Interface substitutions in a minibinder against MazG nucleotide pyrophosphohydrolase

The starting design is a 91-residue minibinder that lays helices 1, 3 and 4 against a mostly helical surface of MazG nucleotide pyrophosphohydrolase from Sporomusaceae. All structures and effects here come from computation, not experiment.

Target sequence: MQMIIKNALEQIEVLVRNLKKENNMERLLCYSAVITIINRIEDITKEERIPNYVIYKNDLLESCEKICNLEDNTGDVGQLIGKALVAIRNLKSYQCFNVDNHHI

Starting design: SSEEKRFMTLFTIGLISGSPEDFEKLVKRAGYKTKAIKKGVKKVRKLLKKYIEIILEADEDEIEDVFRELVDKARKIARKAKEEMEEENAQ

Here is the predicted structure of the unmutated complex.
Amino acid sequence: MQMIIKNALEQIEVLVRNLKKENNMERLLCYSAVITIINRIEDITKEERIPNYVIYKNDLLESCEKICNLEDNTGDVGQLIGKALVAIRNLKSYQCFNVDNHHI
Amino acid sequence: SSEEKRFMTLFTIGLISGSPEDFEKLVKRAGYKTKAIKKGVKKVRKLLKKYIEIILEADEDEIEDVFRELVDKARKIARKAKEEMEEENAQ
Repeated sequence: MQMIIKNALEQIEVLVRNLKKENNMERLLCYSAVITIINRIEDITKEERIPNYVIYKNDLLESCEKICNLEDNTGDVGQLIGKALVAIRNLKSYQCFNVDNHHI
Repeated sequence: SSEEKRFMTLFTIGLISGSPEDFEKLVKRAGYKTKAIKKGVKKVRKLLKKYIEIILEADEDEIEDVFRELVDKARKIARKAKEEMEEENAQ
């Protein structure tokens, strides 16, 4: 079965958008799921990723890690979710993958 | 409780850790025996792999329910691991 990168990023987006801030297990599983899906994206895109990908991937993973941190609600979890959603939007852009390979 | 929260934090680290040796050191340093928590983490990792495949194929409106089911099952596994660890510590 093939999975396009955009579809995988949409599924990360749904997971992050629906995250509830008081549930440490949910945050943990969300973070673990995001890492797992990112690893699948990286397996698919070995030679297509360009430097912007790393920037936005790190933004996403850092935001998700902070959400699952024990210091959880001293900061605004909604703000961190917003940051993760921006990172996902940027990962969907062609700026993260080499379009010159003429892949469809 | 603070003890439950501390256990869940260690459990979380175990789920995302790439090094079993480093995780084992952390658990021992926290004063816990390692057997029950390692078993629970392994079970949740297996569960996560299964549910990610389901999520990747799910319709957008199904993802939240599938994820909630994963969370509920993972909480049961973690709770059982904590109970087993408490039995070990009662000795």

Binder helix 1 rests on target Met25, Leu28, Tyr31 and Ser32. Helix 3 runs along the target from Ser32 to Arg40 and also meets Gln11, while helix 4 covers target Val14, Leu15, Leu29 and Cys30. Each variant is made from the best design so far, and its substitutions carry forward only where stated.

1. The K5E+F67N variant is predicted to underperform the starting design in binding. Binder Lys5 has no stable contact, but Phe67 sits against target Leu15, Leu29 and Cys30. A small, polar asparagine probably covers that hydrophobic patch poorly, though the variant cannot be placed reliably on the target.

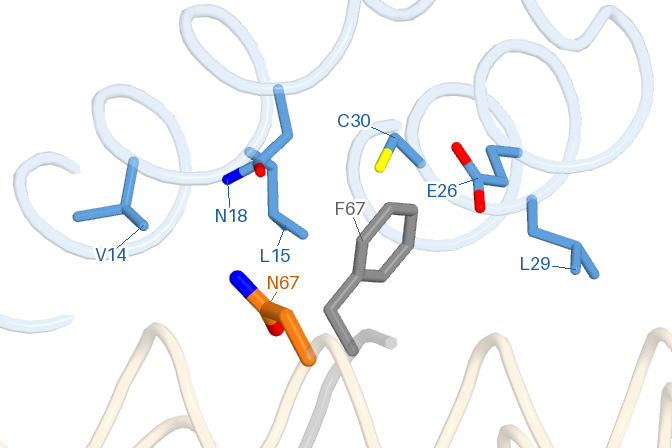
F67N beside target Leu15, Leu29 and Cys30, with the old side chain gray, the new one orange and target residues blue. Here and below, any dashes link polar atoms that lie close in one sampled model; a bond that most other predictions lack is treated as absent in the text.

2. L56K+E57K lowers predicted affinity sharply. Originally, the backbone of binder Leu56 hydrogen-bonds to target Gln11, which Glu57 only grazes. The new binding arrangement is uncertain, but two added positive charges may be unwelcome near target Arg40, and a hydrophobic side chain is lost.

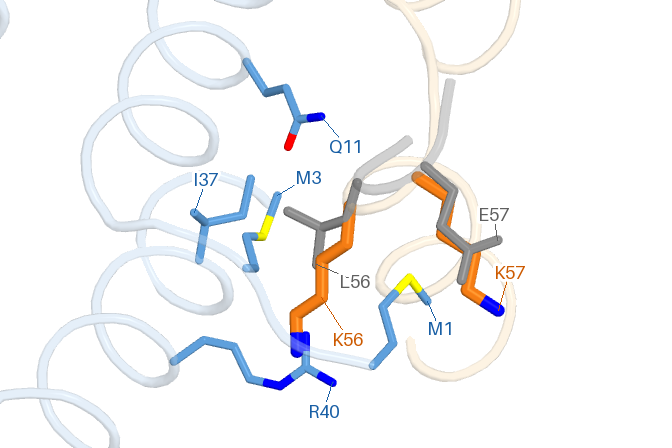
L56K+E57K laid onto the earlier design's pose, with target Gln11, Ile37 and Arg40.

3. The E57R+I63L+E64Q variant is expected to bind the target worse. In the starting design, binder Ile63 fits against target Gln11, Val14 and Leu15, and Glu64 against target Asn18. Leucine's different branching may disturb that fit, but without a dependable model of the complex the cause stays open.

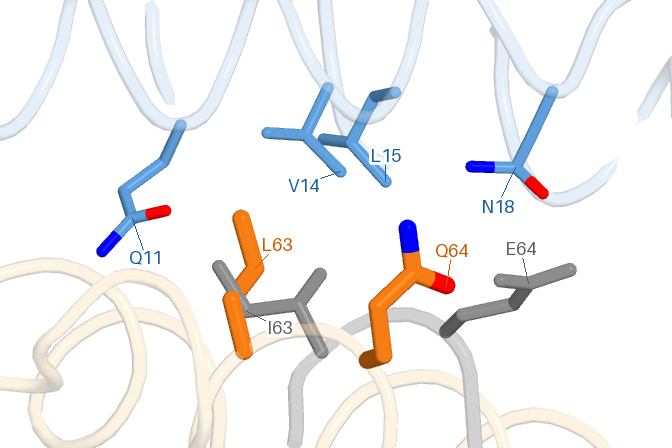
I63L and E64Q with target Gln11, Val14, Leu15 and Asn18.

4. As for E53W+I55M, the binder ends up with weaker predicted binding. Tryptophan cannot reproduce the salt bridge from binder Glu53 to target Arg40, and flexible methionine replaces Ile55, which leans on target Gln11. Either could matter, and the new contacts are unresolved.

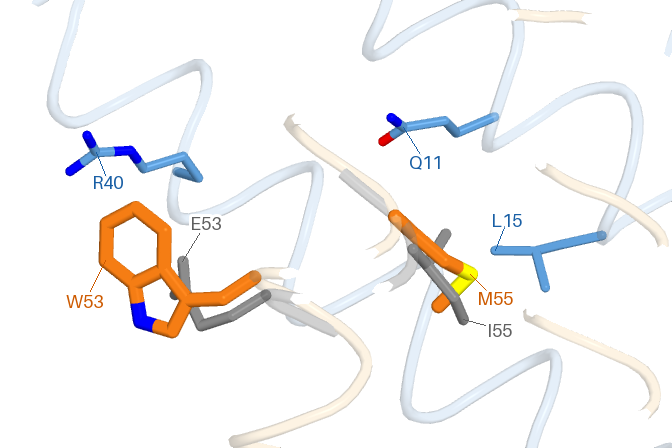
E53W+I55M with target Gln11, Leu15 and Arg40.

5. The L56K+R75E variant's computed binding falls below that of the starting design. Lysine again replaces binder Leu56, and the charge is reversed at Arg75, which hydrogen-bonds to target Asn23 and lies on Met25. No trustworthy placement emerges, although a second setback with Lys56 casts suspicion on that residue.

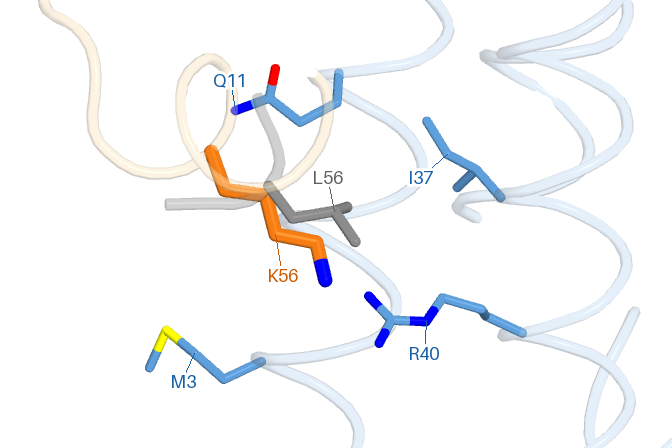
L56K with target Gln11, Ile37 and Arg40.

6. L48T+E60K raises predicted affinity. Binder Glu60 sits close to the like charge of target Glu10, whereas Lys60 lies against it and forms a salt bridge. Binder Thr48 only brushes target Leu29 and Ser32, giving up leucine's packing on Ser32 and Ala33, and the bridge to target Arg40 disappears. Turning repulsion into attraction plausibly outweighs these losses. Both substitutions carry forward.

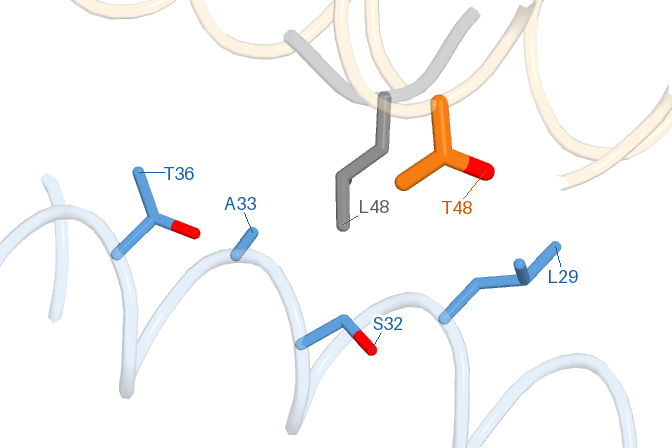
L48T with target Leu29, Ser32 and Ala33.

7. The K5E+T48L+I63V variant is modelled to bind better than the best design so far. Restored binder Leu48 again covers target Ser32 and Ala33, and the smaller Val63 keeps target Val14 and Leu15 while releasing Gln11. Binder Glu5 makes no lasting contact. Elsewhere, binder Glu53 regains target Arg40, and Thr9 hydrogen-bonds to target Asn24. Recovered packing may help, but no substitution is isolated. All three are kept.

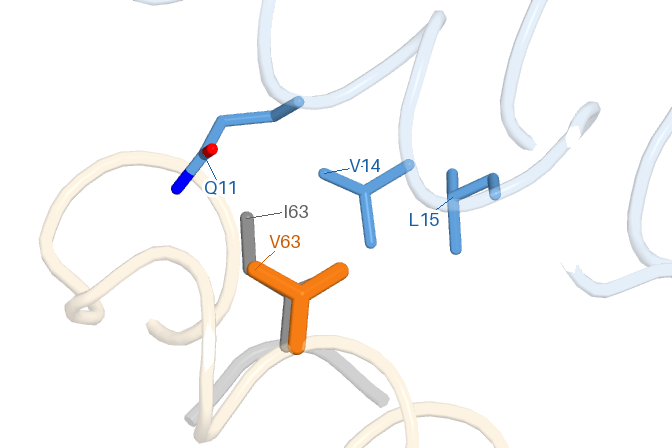
I63V with target Gln11, Val14 and Leu15.

8. With T12K+F67I, the binder is predicted to end up binding worse. Binder Lys12 keeps target Leu28 but loses Met25, while Ile67 keeps target Leu15, Glu26 and Cys30 but loses Leu29. Neighbouring binder Val63 and Glu64 also shed contacts. Isoleucine is hydrophobic, yet it may lack the ring's reach across this patch.

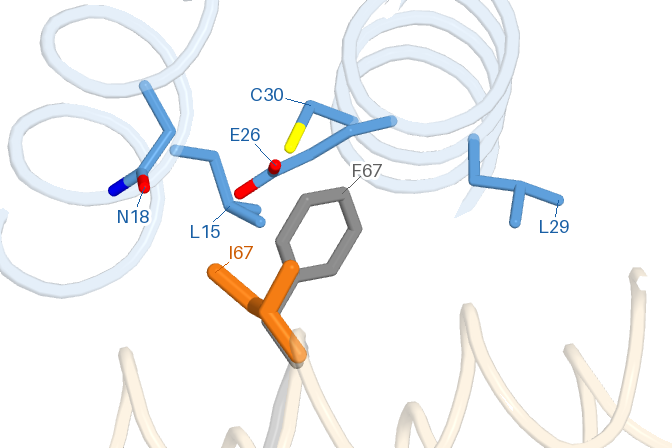
F67I with target Leu15, Glu26, Leu29 and Cys30.

9. The E53D+A74M variant's predicted binding parallels that of the best design so far. Binder Asp53 preserves the salt bridge to target Arg40 despite being shorter. Binder Met74 settles onto target Met25 and Leu29, which alanine hardly reaches. The extra packing brings no clear net benefit, and neither substitution is kept.

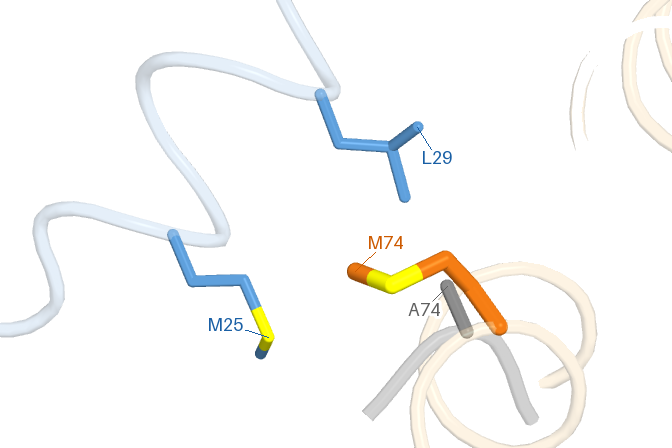
A74M with target Met25 and Leu29.

10. I13K+E64D raises computed affinity greatly. Binder Lys13 lies against target Leu28, presumably through its long hydrocarbon stem, where isoleucine has no consistent contact. The shorter Asp64 hydrogen-bonds to target Asn18, which glutamate merely rests against. Binder Thr12 and Leu70 also gain target Leu29, and binder Leu15 gains target Ser32, although the bond to target Asn24 goes. This suggests a closer fit along two helices, and both substitutions carry forward.

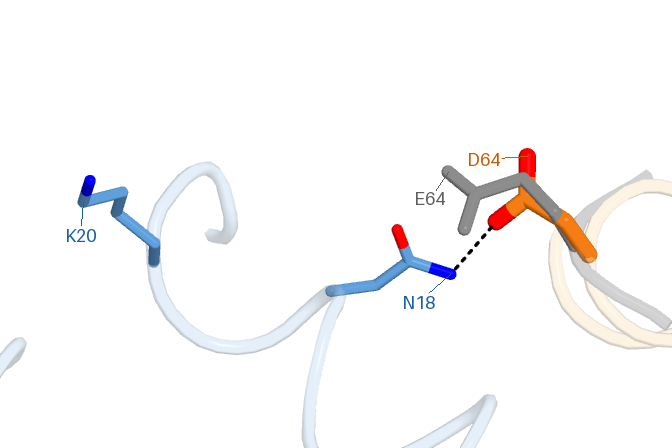
E64D with target Asn18 and Lys20.

11. The T9H+D64T+A74I variant is predicted to bind far worse. Binder His9 and Ile74 make firmer contact with target Leu28 and Leu29, respectively, and Thr64 still hydrogen-bonds to target Asn18. However, binder Lys60 loses its bridge to target Glu10, and Ile16 leaves target Ser32. Added bulk may shift the binder; retaining the Asn18 bond is evidently not enough.

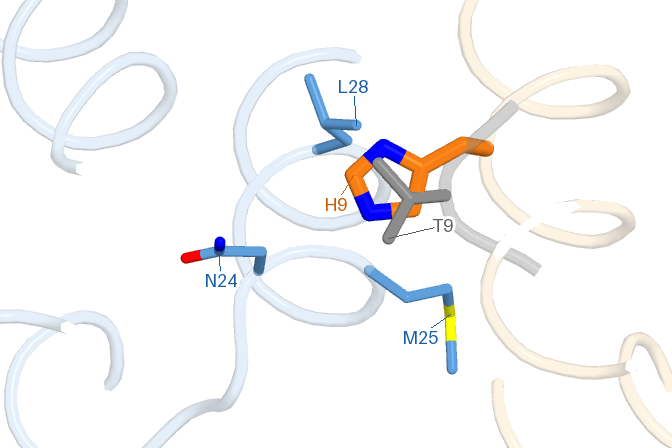
T9H with target Asn24, Met25 and Leu28.

12. As for L56M+R75E, modelled binding ends up much weaker. Binder Met56 keeps target Ile37, trades Ala8 for Arg40 and adds a backbone hydrogen bond to Gln11. Binder Glu75 stays on target Met25 and bonds to Asn23. Despite these gains, binder Thr12 loses target Leu29, and binder Leu15 and Ile16 lose target Ser32, so a loosened helix 1 may explain the drop.

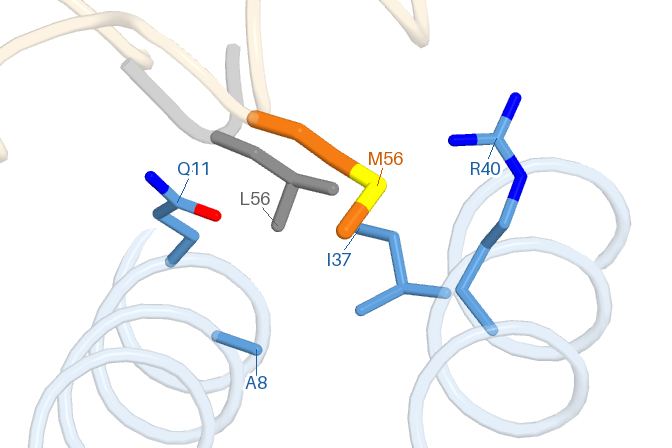
L56M with target Ala8, Gln11, Ile37 and Arg40.

13. The K13M+K60M variant's expected binding trails that of the best design so far. Binder Met13 fails to hold lysine's contact with target Leu28. Binder Met60 touches target Asn7, Glu10 and Gln11 but, being neutral, cannot form the salt bridge. Charge pairing seems more useful there than broader contact, though the loss at position 13 may contribute.

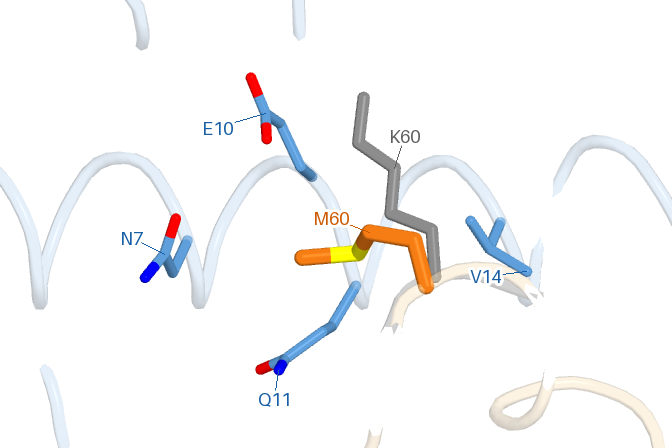
K60M with target Asn7, Glu10 and Gln11.

14. T9A+D64E cuts predicted affinity steeply. Binder Ala9 gives up only glancing contacts with target Asn24, Met25 and Leu28, while Glu64 touches target Asn18 without aspartate's hydrogen bond. Binder Thr12 and Leu15 also lose the contacts gained in variant 10. Together, the two variants suggest that glutamate's extra length fits poorly here.

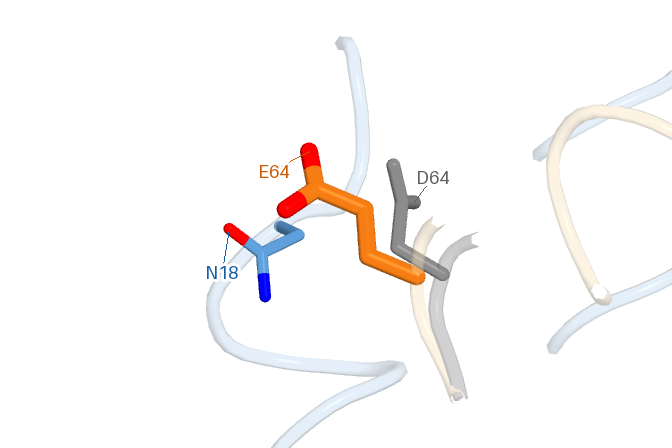
D64E with target Asn18.

15. The V63I+R75A variant is computed to bind far worse. The larger binder Ile63 reaches target Gln11 again, while Ala75 scarcely meets target Met25, which arginine covers. Binder Ala58 loses its backbone hydrogen bond to target Gln11, and binder Leu15 and Ile16 leave target Ser32. Crowding at position 63, lost packing at 75, or both could be responsible.

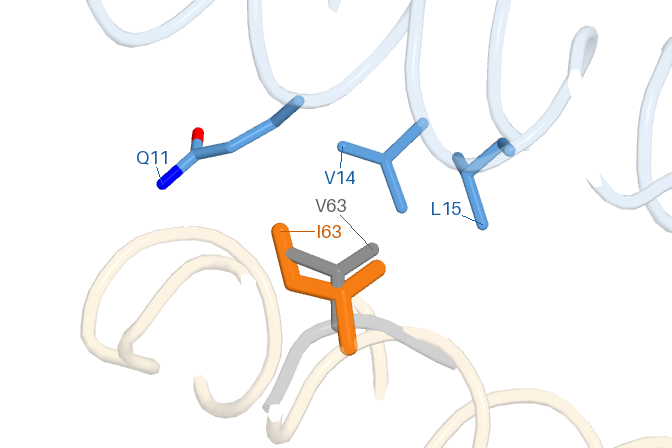
V63I with target Gln11, Val14 and Leu15.

16. With L15M+F67L, the binder ends up with much poorer predicted binding. Binder Met15 contacts target Leu29 in place of Ser32. Binder Leu67 keeps target Cys30 and picks up Asn18 but loses target Leu15 and Leu29, and binder Thr12, Ile55 and Val63 lose packing too. As in variant 8, an aliphatic side chain seems a poor stand-in for the ring.

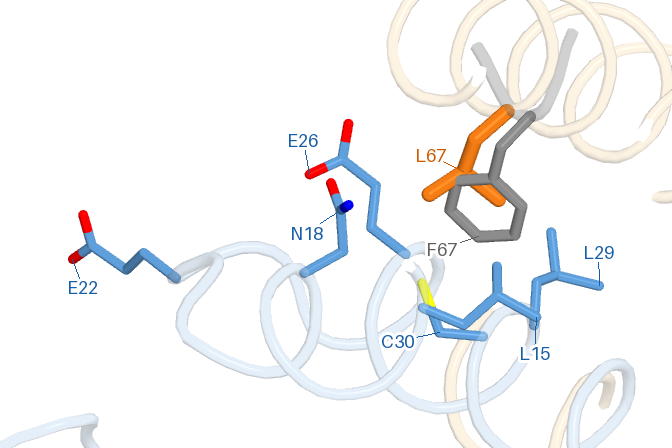
F67L with target Leu15, Asn18, Leu29 and Cys30.

The best design overall is variant 10, which differs from the start by K5E+I13K+E60K+I63V+E64D. It is predicted to bind far better than the starting design, with a confidently modelled interface.

Final design: SSEEERFMTLFTKGLISGSPEDFEKLVKRAGYKTKAIKKGVKKVRKLLKKYIEIILEADKDEVDDVFRELVDKARKIARKAKEEMEEENAQ

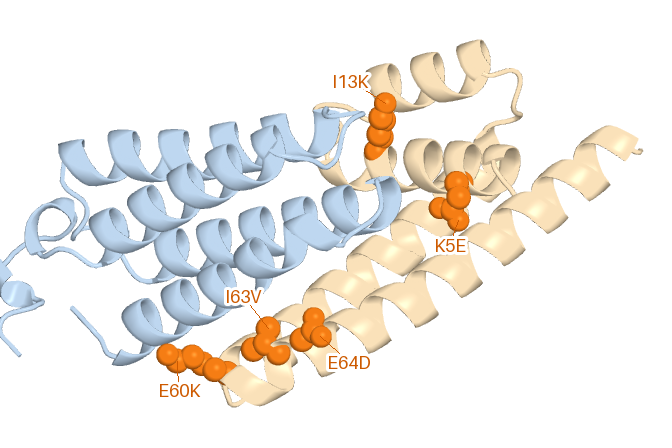
The whole final complex, with the target pale blue, the binder pale orange and side chains that differ from the start as orange spheres.

Because substitutions come in groups, preferences at single positions are inferences. The predictions favor a hydrophobic centre, with aromatic binder Phe67 across target Leu15, Leu29 and Cys30, and compact Val63 on target Val14 and Leu15. Alongside, binder Leu48, Ile52 and Leu56 cover target Ser32, Ala33, Thr36 and Ile37. Binder helix 1 should stay close to target Leu28, Leu29 and Ser32, with the long side chains of binder Lys13 and Arg75 resting on target Leu28 and Met25, respectively.

Around that centre, the predictions favor matched polar partners: a positive residue at binder position 60 for target Glu10, a short aspartate at 64 for target Asn18, and either acid at 53 for target Arg40. On the binder, they argue against smaller side chains at 67, lysine or methionine at 56, glutamate or alanine at 75, and local gains in contact that cost helix 1 its hold on the target.